The starting design was an 83-residue minibinder set against a TubC N-terminal docking domain-containing protein from Halobacillus. All structures and binding outcomes were computed, with each verdict resting on how a predicted interface scored, and none was measured.

Target sequence: MSAGEIIRLVENEGCSLEAMNGRLKITQGERLDPSLVEWVKKNKAEIVAVLNRDKEAQGIGFLVGLYGSIYMQSLGKRSHVYLEDMSEWWELRRETYTETASYSKILAKGTFPDVLQRASSYFNYIKGVSA

Starting binder sequence: MKFRIFLFRDGGKKRAYIISPTAVLDIYAPKYGIEIIFYSIDSDKPQLYKLPFPDDNVSEEDLVKIAKKFLEKKGYSDFYLFK

The predicted pose of the binder on its target:
Amino acid sequence: MSAGEIIRLVENEGCSLEAMNGRLKITQGERLDPSLVEWVKKNKAEIVAVLNRDKEAQGIGFLVGLYGSIYMQSLGKRSHVYLEDMSEWWELRRETYTETASYSKILAKGTFPDVLQRASSYFNYIKGVSA
Amino acid sequence: MKFRIFLFRDGGKKRAYIISPTAVLDIYAPKYGIEIIFYSIDSDKPQLYKLPFPDDNVSEEDLVKIAKKFLEKKGYSDFYLFK
Repeated sequence: MSAGEIIRLVENEGCSLEAMNGRLKITQGERLDPSLVEWVKKNKAEIVAVLNRDKEAQGIGFLVGLYGSIYMQSLGKRSHVYLEDMSEWWELRRETYTETASYSKILAKGTFPDVLQRASSYFNYIKGVSA
Repeated sequence: MKFRIFLFRDGGKKRAYIISPTAVLDIYAPKYGIEIIFYSIDSDKPQLYKLPFPDDNVSEEDLVKIAKKFLEKKGYSDFYLFK
């Protein structure tokens, strides 16, 4: 069971996980099935890593997807930016919708830190900070 | 018509953002029911809806069903949601 799946199962029970300084807290953890608590304990390091990664993405404006290690930020009604784990690379892409079609443009591929930095630069560019 | 559904976490609660060229739904599931903010291309102002929900824990499937029912009530008939 992946760390992302464990986090999702915990949250489906109405609980939450929080990482602070490498430590892991389960809010309302008494509601969880004991076997799920044991899976959290066995996978603590991986869960902390995912929660920290989520926090980094949130720090530049991404929403944290529930499935598949994906992040999204809306640029407007018709255009959105996704940061997604494609298994062998992280992909930053922009999707734009028209009345008849959707268009996808890959902005970057690479490691999570590299692609996140490219996302940060892209968001600063579209805000006009460099203009 | 296609609506992209993005299910996301927000402080241990689930939210859904449903997106098309003409409408956006922001669905939030607090303990007491469901809150929906509806943005339409035909309106200058968002519309807020508060709906009852019988459980204190909204599932992912519940959010999808709520989104579909809301869009149907708004007159959308030939649509589907995709992730």

The binder's first strand paired its backbone with the target loop at Val64 and Leu66. From that strand, binder Arg4 and Arg9 made salt bridges, while the second strand lay across target Met72, Ser74 and His80. Each design below was made from, and compared with, the template, meaning the best design up to that point. Residues belong to the binder unless assigned to the target.

Design 1 combined p.Phe6Ile, p.Arg9Tyr and p.Lys14Tyr. Phe6 had rested on the target's Leu63–Gly65 loop, Tyr71 and Met72, Arg9 had paired with target Glu11 and Asp54, and Lys14 had hydrogen-bonded to the target Glu11 backbone. The predicted annotation was strongly affinity-reducing. The binder could not be placed reliably, possibly because tyrosine offered no charge to the two acids.

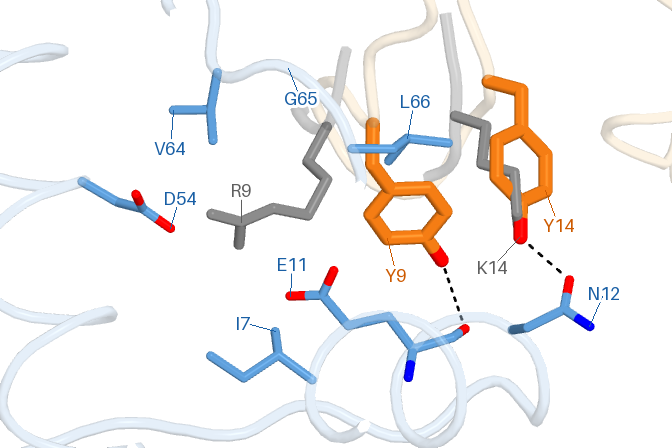
Close-up of p.Arg9Tyr and p.Lys14Tyr near target Glu11, Asn12 and Asp54, with old side chains gray, new ones orange and target residues blue. These views use one predicted model apiece and draw its polar contacts as dashes; the description keeps to bonds found in a majority of the models.

Design 2 carried p.Val24Ala, p.Asn57Asp and p.Glu60Asp. Val24 had touched target Lys77, Asn57 had bonded to the target Asn12 backbone, and Glu60 had engaged target Arg8, Leu66 and Tyr67. The model said these swaps weakened the interface. The placement was uncertain, though the shorter side chains at 24 and 60 may have lacked reach.

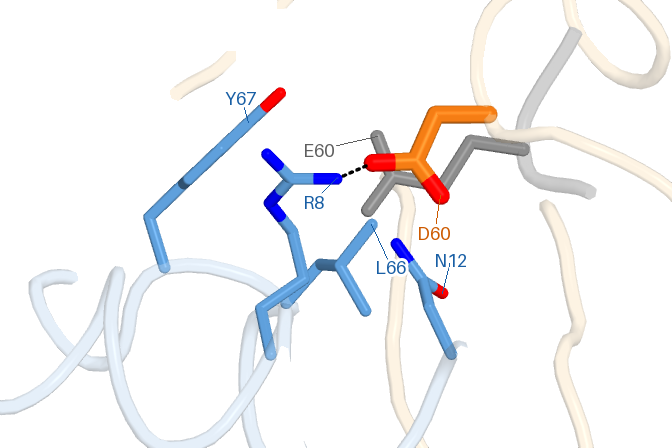
Close-up of p.Glu60Asp near target Arg8, Leu66 and Tyr67.

Design 3 introduced p.Lys2Tyr, p.Phe6Tyr and p.Lys14Ala. Lys2 had grazed target Ser102, Phe6 had lain against the target loop and Met72, and Lys14 had met target Glu11 and Asn12. Predicted binding was down against the template. No dependable complex emerged to show why.

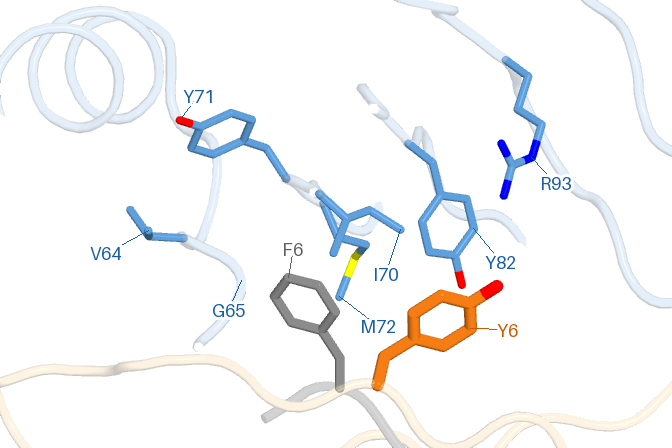
Close-up of p.Phe6Tyr near target Val64, Met72 and Tyr82.

Design 4 paired p.Pro21Asn with p.Tyr39Trp. Loop residue Pro21 had leaned on target Tyr97 and Thr98, while Tyr39, in the fourth strand, had no lasting contact. The computed annotation was strongly affinity-enhancing, and this became the template. Asn21 hydrogen-bonded to the target Glu99 backbone, which proline cannot do as a donor, and the larger Trp39 ring reached target Lys77. Either could have helped. Phe8 also took over contacts with target Gly65 and Met72 from Phe6.

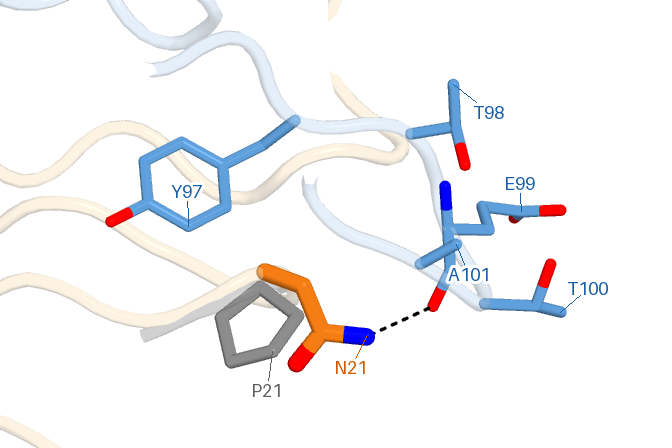
Close-up of p.Pro21Asn near target Tyr97, Thr98 and Glu99, with the old binder laid onto the new pose.

Design 5 combined p.Phe6Tyr, p.Tyr17Lys and p.Asp42Lys. Phe6 now lay against target Tyr82, Tyr17 covered target Leu63, Met72 and Ser74, and Asp42 sat near the like-charged target Glu99. The model said the interface strengthened, and all three swaps were carried forward. Tyr6 added target Met72, Lys17 hydrogen-bonded to target Ser74, and Lys42 brushed target Glu99. Relief of charge repulsion plausibly contributed, although no swap was isolated.

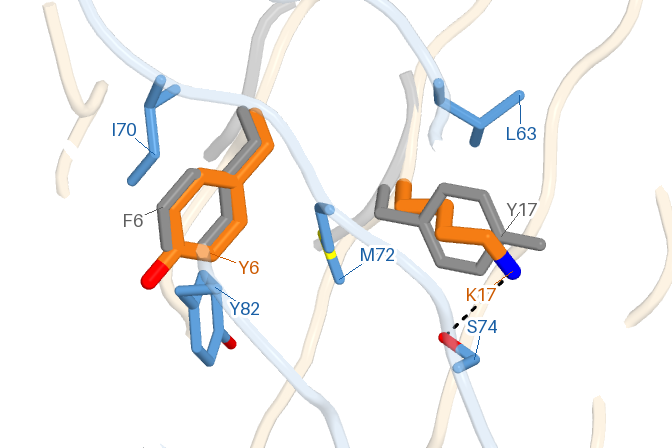
Close-up of p.Tyr17Lys and p.Phe6Tyr near target Leu63, Met72, Ser74 and Tyr82.

Design 6 carried p.Arg9Lys, p.Ser59Val and p.Lys68Ile. Arg9 had bridged target Glu11 and Asp54 and touched target Ile7, Val64 and Leu66, whereas the other two lay off the interface. Modelled binding fell relative to the template. Lys9 kept the salt bridges but left target Ile7 and Leu66, and Glu60 lost its hydrogen bond to target Tyr67. Which swap was responsible was unclear.

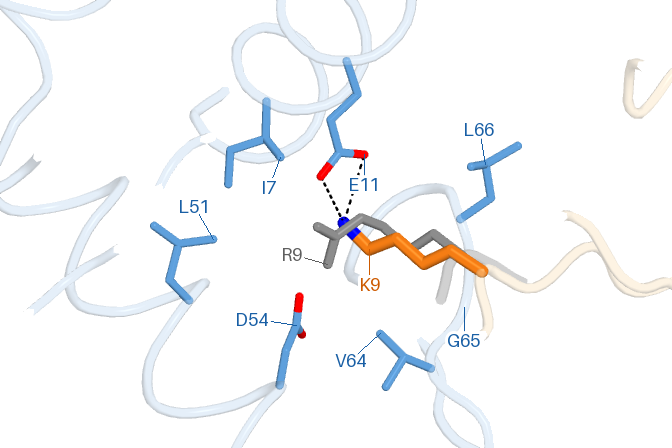
Close-up of p.Arg9Lys near target Ile7, Glu11, Asp54 and Leu66.

Design 7 introduced p.Phe8Leu, p.Arg9Lys and p.Val24Tyr. Phe8 had nestled against target Leu63, Val64, Gly65 and Met72, Arg9 had held the target's acidic pair, and Val24 had touched target Lys77. The predicted annotation was strongly affinity-reducing. No trustworthy placement was found, perhaps because leucine could not cover the surface that the ring had.

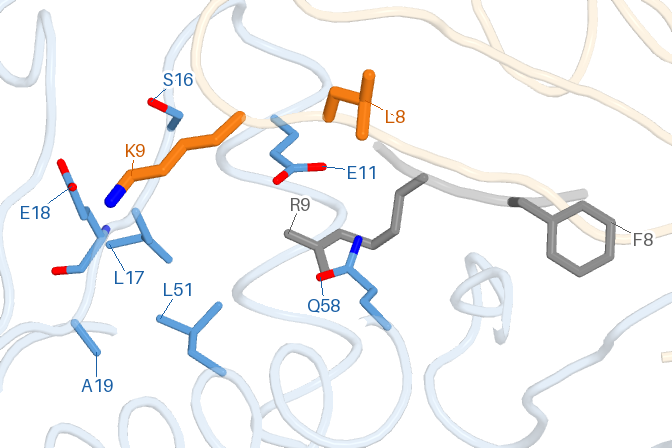
Close-up of p.Arg9Lys and p.Phe8Leu near target Glu11, Leu17 and Leu51, with the variant laid onto the earlier design's pose.

Design 8 paired p.Ile19Val with p.Val24Tyr. Ile19, in the second strand, had contacted target Met72, His80 and Tyr97, and Val24, in the third, only target Lys77. The model said the pair strengthened the interface, making this the template. Val19 kept target His80 and Tyr97, while Tyr24 spread over target Ser74, Lys77 and His80 and hydrogen-bonded to the serine. A ring with a polar tip seemed to suit this partly polar patch, so Tyr24 was an unlikely sole cause of design 7's decline.

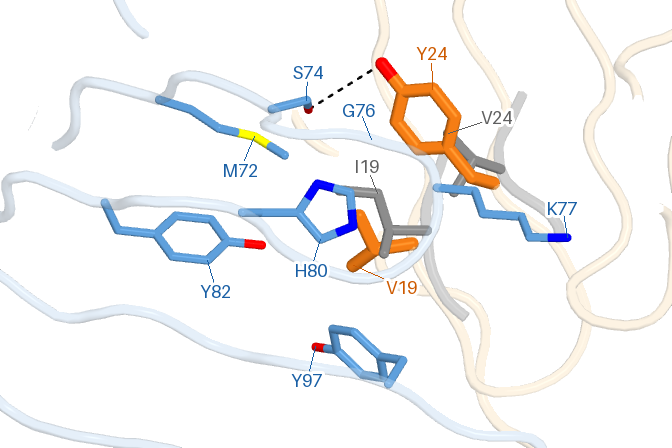
Close-up of p.Ile19Val and p.Val24Tyr near target Ser74, Lys77, His80 and Tyr97.

Design 9 carried p.Ser43Asp and p.Glu60Pro. Ser43 had bonded to target Lys77 through its backbone, and the helix residue Glu60 had made a salt bridge to target Arg8 and a hydrogen bond to target Tyr67. Predicted binding was lower than the template's. Asp43 preserved the backbone bond, but Pro60 touched only target Leu66, making position 60 the likelier cause.

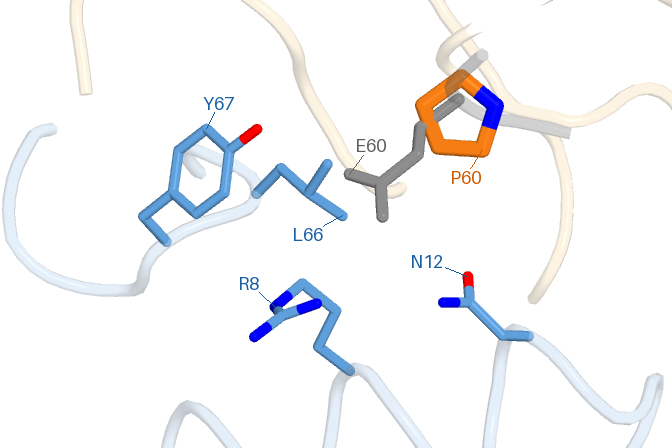
Close-up of p.Glu60Pro near target Arg8, Leu66 and Tyr67.

Design 10 combined p.Arg9Lys and p.Gln47Val. Arg9 had paired with target Glu11 and bonded to the target backbone from Val64 to Leu66, while Gln47 had no regular partner. The computed annotation was affinity-neutral, and the template stayed. Lys9 bridged target Glu11 and Asp54 and kept the backbone pairing with target Val64, suggesting that either positive side chain could serve. Val47 remained off the interface.

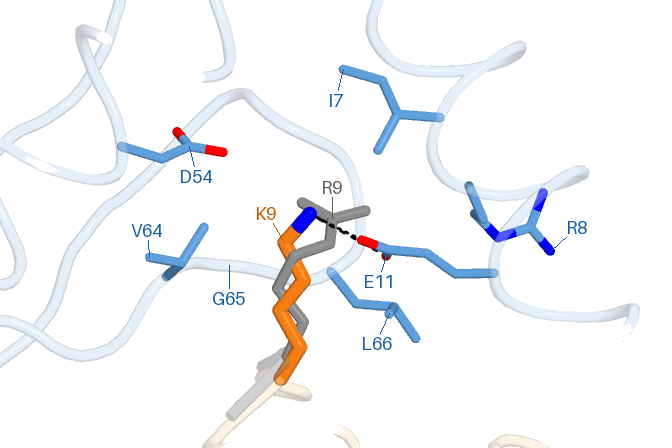
Close-up of p.Arg9Lys near target Glu11, Asp54 and Val64.

Design 11 paired p.Phe8Leu with p.Arg9Lys. These first-strand neighbors had gripped the target's Leu63–Leu66 loop, with Phe8 also reaching target Met72. The model said the interface weakened sharply. The binder sat differently, and neither new residue held a contact. Since design 10 had tolerated Lys9, loss of the Phe8 ring was the probable cause.

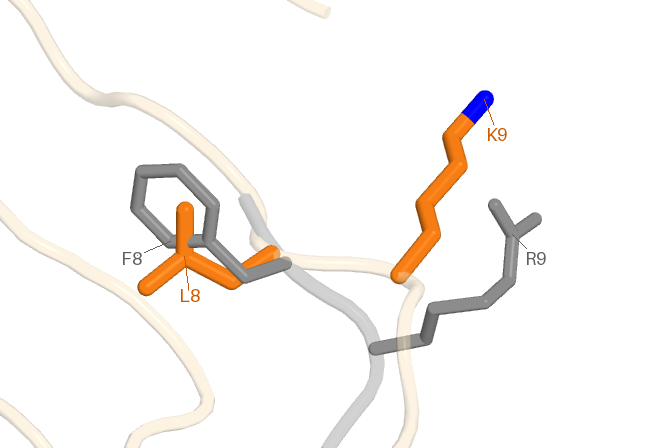
Close-up of p.Arg9Lys and p.Phe8Leu, with the old binder laid onto the new pose and no target residues drawn.

Design 12 combined p.Phe8Leu, p.Arg9Lys and p.Ile34Val. Phe8 and Arg9 had held the same target loop, and Ile34, in the fourth strand, lay clear of the target. Modelled binding was far below the template's. The binder shifted, none of the new residues engaged the target, and Leu7 lost target Leu66 and Tyr67. Phe8 appeared to seat its neighbors as well as itself.

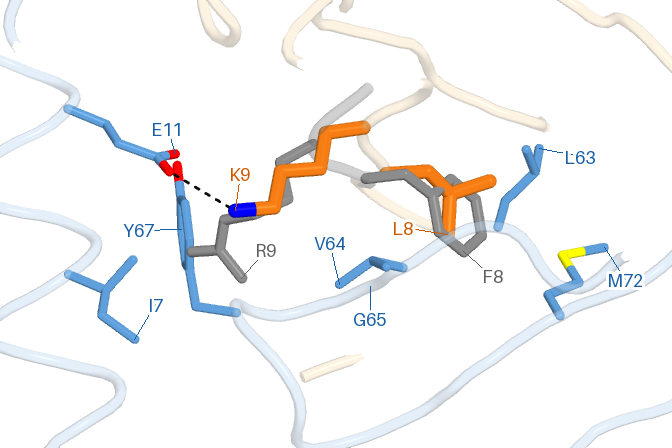
Close-up of p.Arg9Lys and p.Phe8Leu near target Leu63, Val64, Gly65 and Met72.

Design 13 introduced p.Ile41Ala, p.Pro52Met and p.Ser59Val. Ile41 had fitted among target Lys77, Arg78, Thr98 and Glu99, while the other two loop residues had no persistent contacts. The predicted annotation was affinity-reducing. Ala41 kept its backbone bonds but lost the side-chain packing, a plausible cost of its small size. Val59 made no contact, but it had also been in design 6 and could not be excluded.

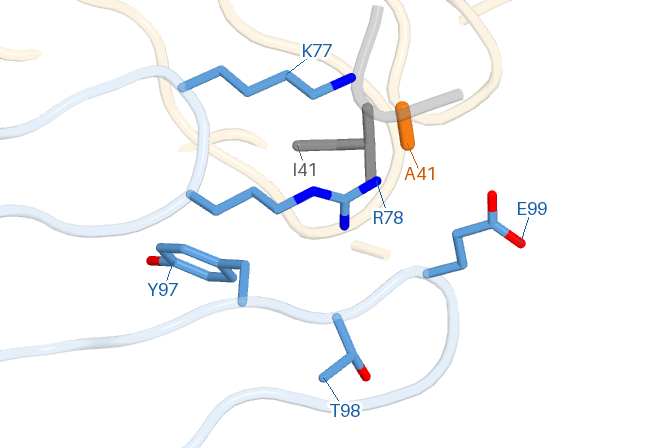
Close-up of p.Ile41Ala near target Lys77, Arg78, Thr98 and Glu99.

Design 14 carried p.Phe8Leu, p.Arg9Lys and p.Ile41Ala. The first two positions had engaged the target's Leu63–Leu66 loop, and Ile41 the loops bearing target Lys77 and Thr98. The model said the interface weakened greatly. The binder's position was unresolved, consistent with trimming hydrophobic side chains at two separate patches.

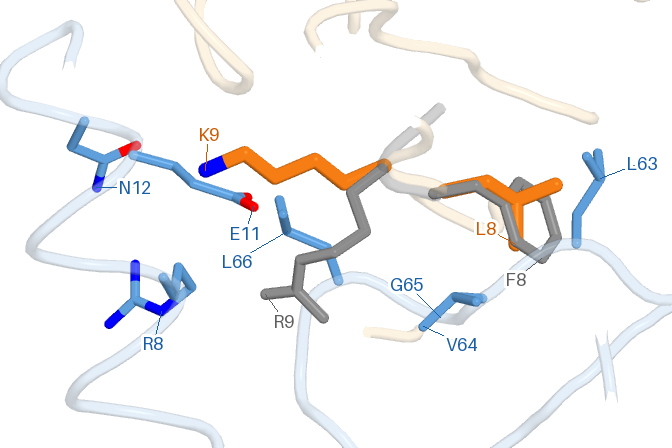
Close-up of p.Arg9Lys and p.Phe8Leu near target Glu11, Leu63 and Val64, with the variant laid onto the earlier design's pose.

Design 15 paired p.Arg9Lys with p.Ser43Asp. Arg9 had engaged target Glu11 and the nearby loop, and the Ser43 backbone had bonded to target Lys77. Predicted binding was level with the template, which was retained. Lys9 again bridged both target acids, and Asp43 kept the backbone bond. This tolerance pointed further to Pro60 as the liability in design 9.

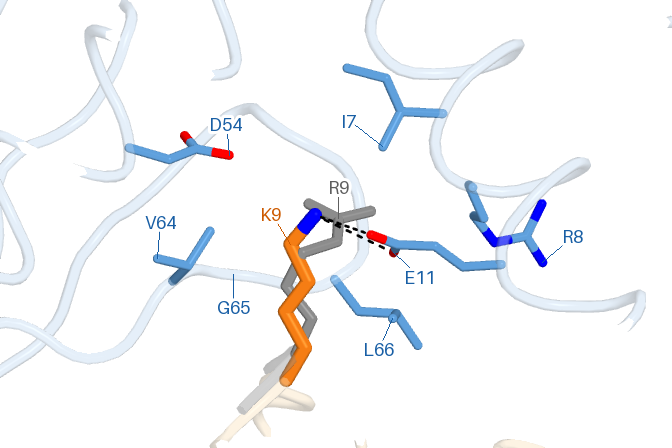
Close-up of p.Arg9Lys near target Glu11, Asp54 and Val64.

Design 16 combined p.Arg9Lys and p.Tyr80Glu. Arg9 had contacted target Glu11 and Val64–Leu66, while Tyr80, in the sixth strand, had no stable contact. The computed annotation was affinity-neutral, leaving the template unchanged. Lys9 formed the same salt bridges and Glu80 stayed clear of the target. The repeated tolerance of Lys9 suggested that design 6 had suffered from Val59 or Ile68.

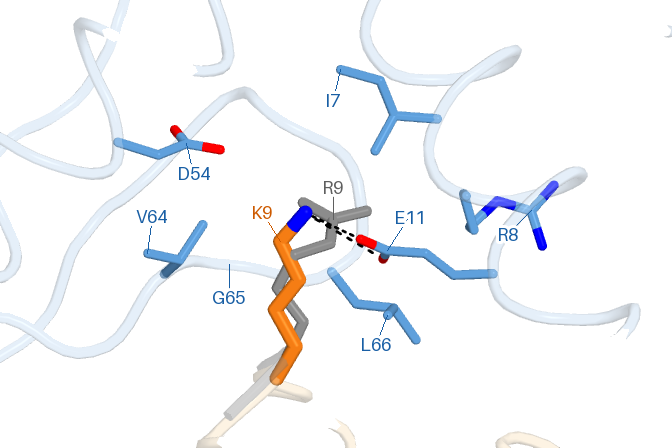
Close-up of p.Arg9Lys near target Glu11, Asp54 and Val64.

Design 17 introduced p.Lys14Arg, p.Arg15Leu and p.Glu60Phe. Lys14 had touched target Leu66, Arg15 target Leu63, and Glu60 target Arg8, Leu66 and Tyr67. The model said these swaps weakened the interface. Arg14 bonded to the target Glu11 backbone instead, Leu15 stayed on target Leu63, and Phe60 kept only target Leu66. The lost polar bonds at 60 may have contributed, but no swap was tested alone.

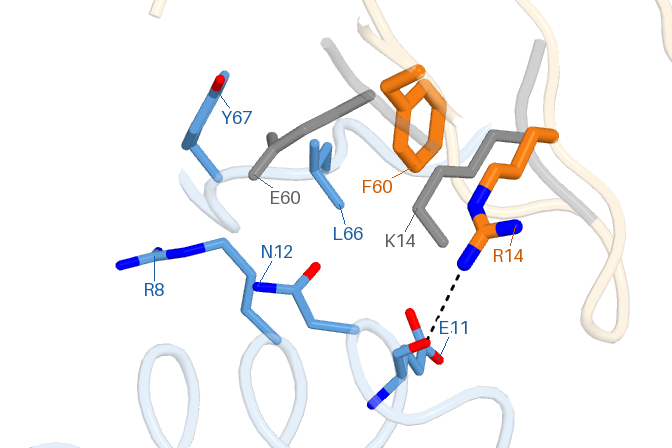
Close-up of p.Glu60Phe and p.Lys14Arg near target Arg8, Glu11, Leu66 and Tyr67.

Design 18 carried p.Ser43Val and p.Lys83Met. The Ser43 backbone had bonded to target Lys77, and the terminal Lys83 had rested on target Tyr67. Modelled binding dropped steeply against the template. Both contacts survived, but Leu7 lost target Tyr67 and Arg9 lost its salt bridge to target Glu11. The contacts at the swapped sites did not explain so large a fall.

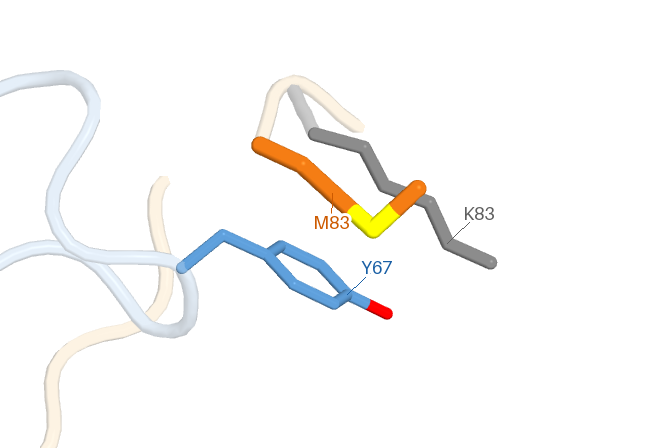
Close-up of p.Lys83Met near target Tyr67.

Design 19 combined p.Lys17Ile, p.Val19Leu and p.Glu60Phe. Lys17 had lain on target Leu63 and Met72, Val19 on target His80 and Tyr97, and Glu60 had bonded to target Arg8 and Tyr67. The predicted annotation was affinity-neutral, and the template stood. Ile17 kept target Met72, Leu19 kept both partners, and Phe60 touched target Asn12 and Leu66. The polar bonds of Glu60 thus seemed dispensable in this setting, perhaps offset by other contacts.

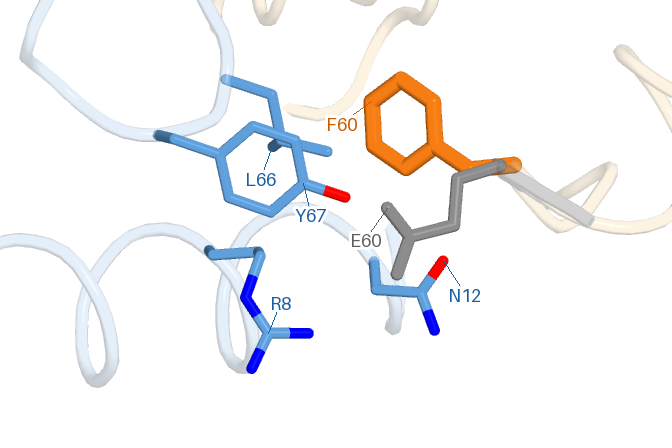
Close-up of p.Glu60Phe near target Arg8, Asn12 and Leu66.

Design 8 was the best overall, with a confidently modelled interface and predicted binding far above that of the start. It carried p.Phe6Tyr, p.Tyr17Lys, p.Ile19Val, p.Pro21Asn, p.Val24Tyr, p.Tyr39Trp and p.Asp42Lys.

Final binder sequence: MKFRIYLFRDGGKKRAKIVSNTAYLDIYAPKYGIEIIFWSIKSDKPQLYKLPFPDDNVSEEDLVKIAKKFLEKKGYSDFYLFK

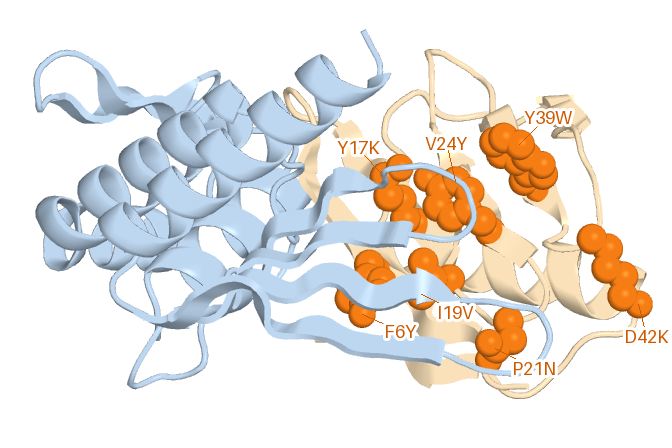
The whole final complex, with the target pale blue, the binder pale orange and side chains that differ from the start as orange spheres.

The predictions favored a binder whose first strand paired with the target's Leu63–Leu66 loop, with an aromatic Phe8 against that loop and target Met72, and arginine or lysine at 9 facing target Glu11 and Asp54. At the other patch they favored, in combination, rings at 24 and 39 beside target Lys77, a hydrogen-bonding Asn21 and a bulky hydrophobic Ile41 near target Thr98, and lysine rather than an acid at 42 beside target Glu99. Tyr6 against target Met72 and Tyr82, and an aliphatic residue at 19 against target His80 and Tyr97, accompanied these. Glutamate remained the safest choice at 60, opposite target Arg8 and Tyr67, though it was not indispensable. The clearest swap to avoid was leucine at 8. On weaker evidence, the predictions also disfavored tyrosine at 9, alanine at 41, valine at 59, proline at 60, and Val43 together with Met83.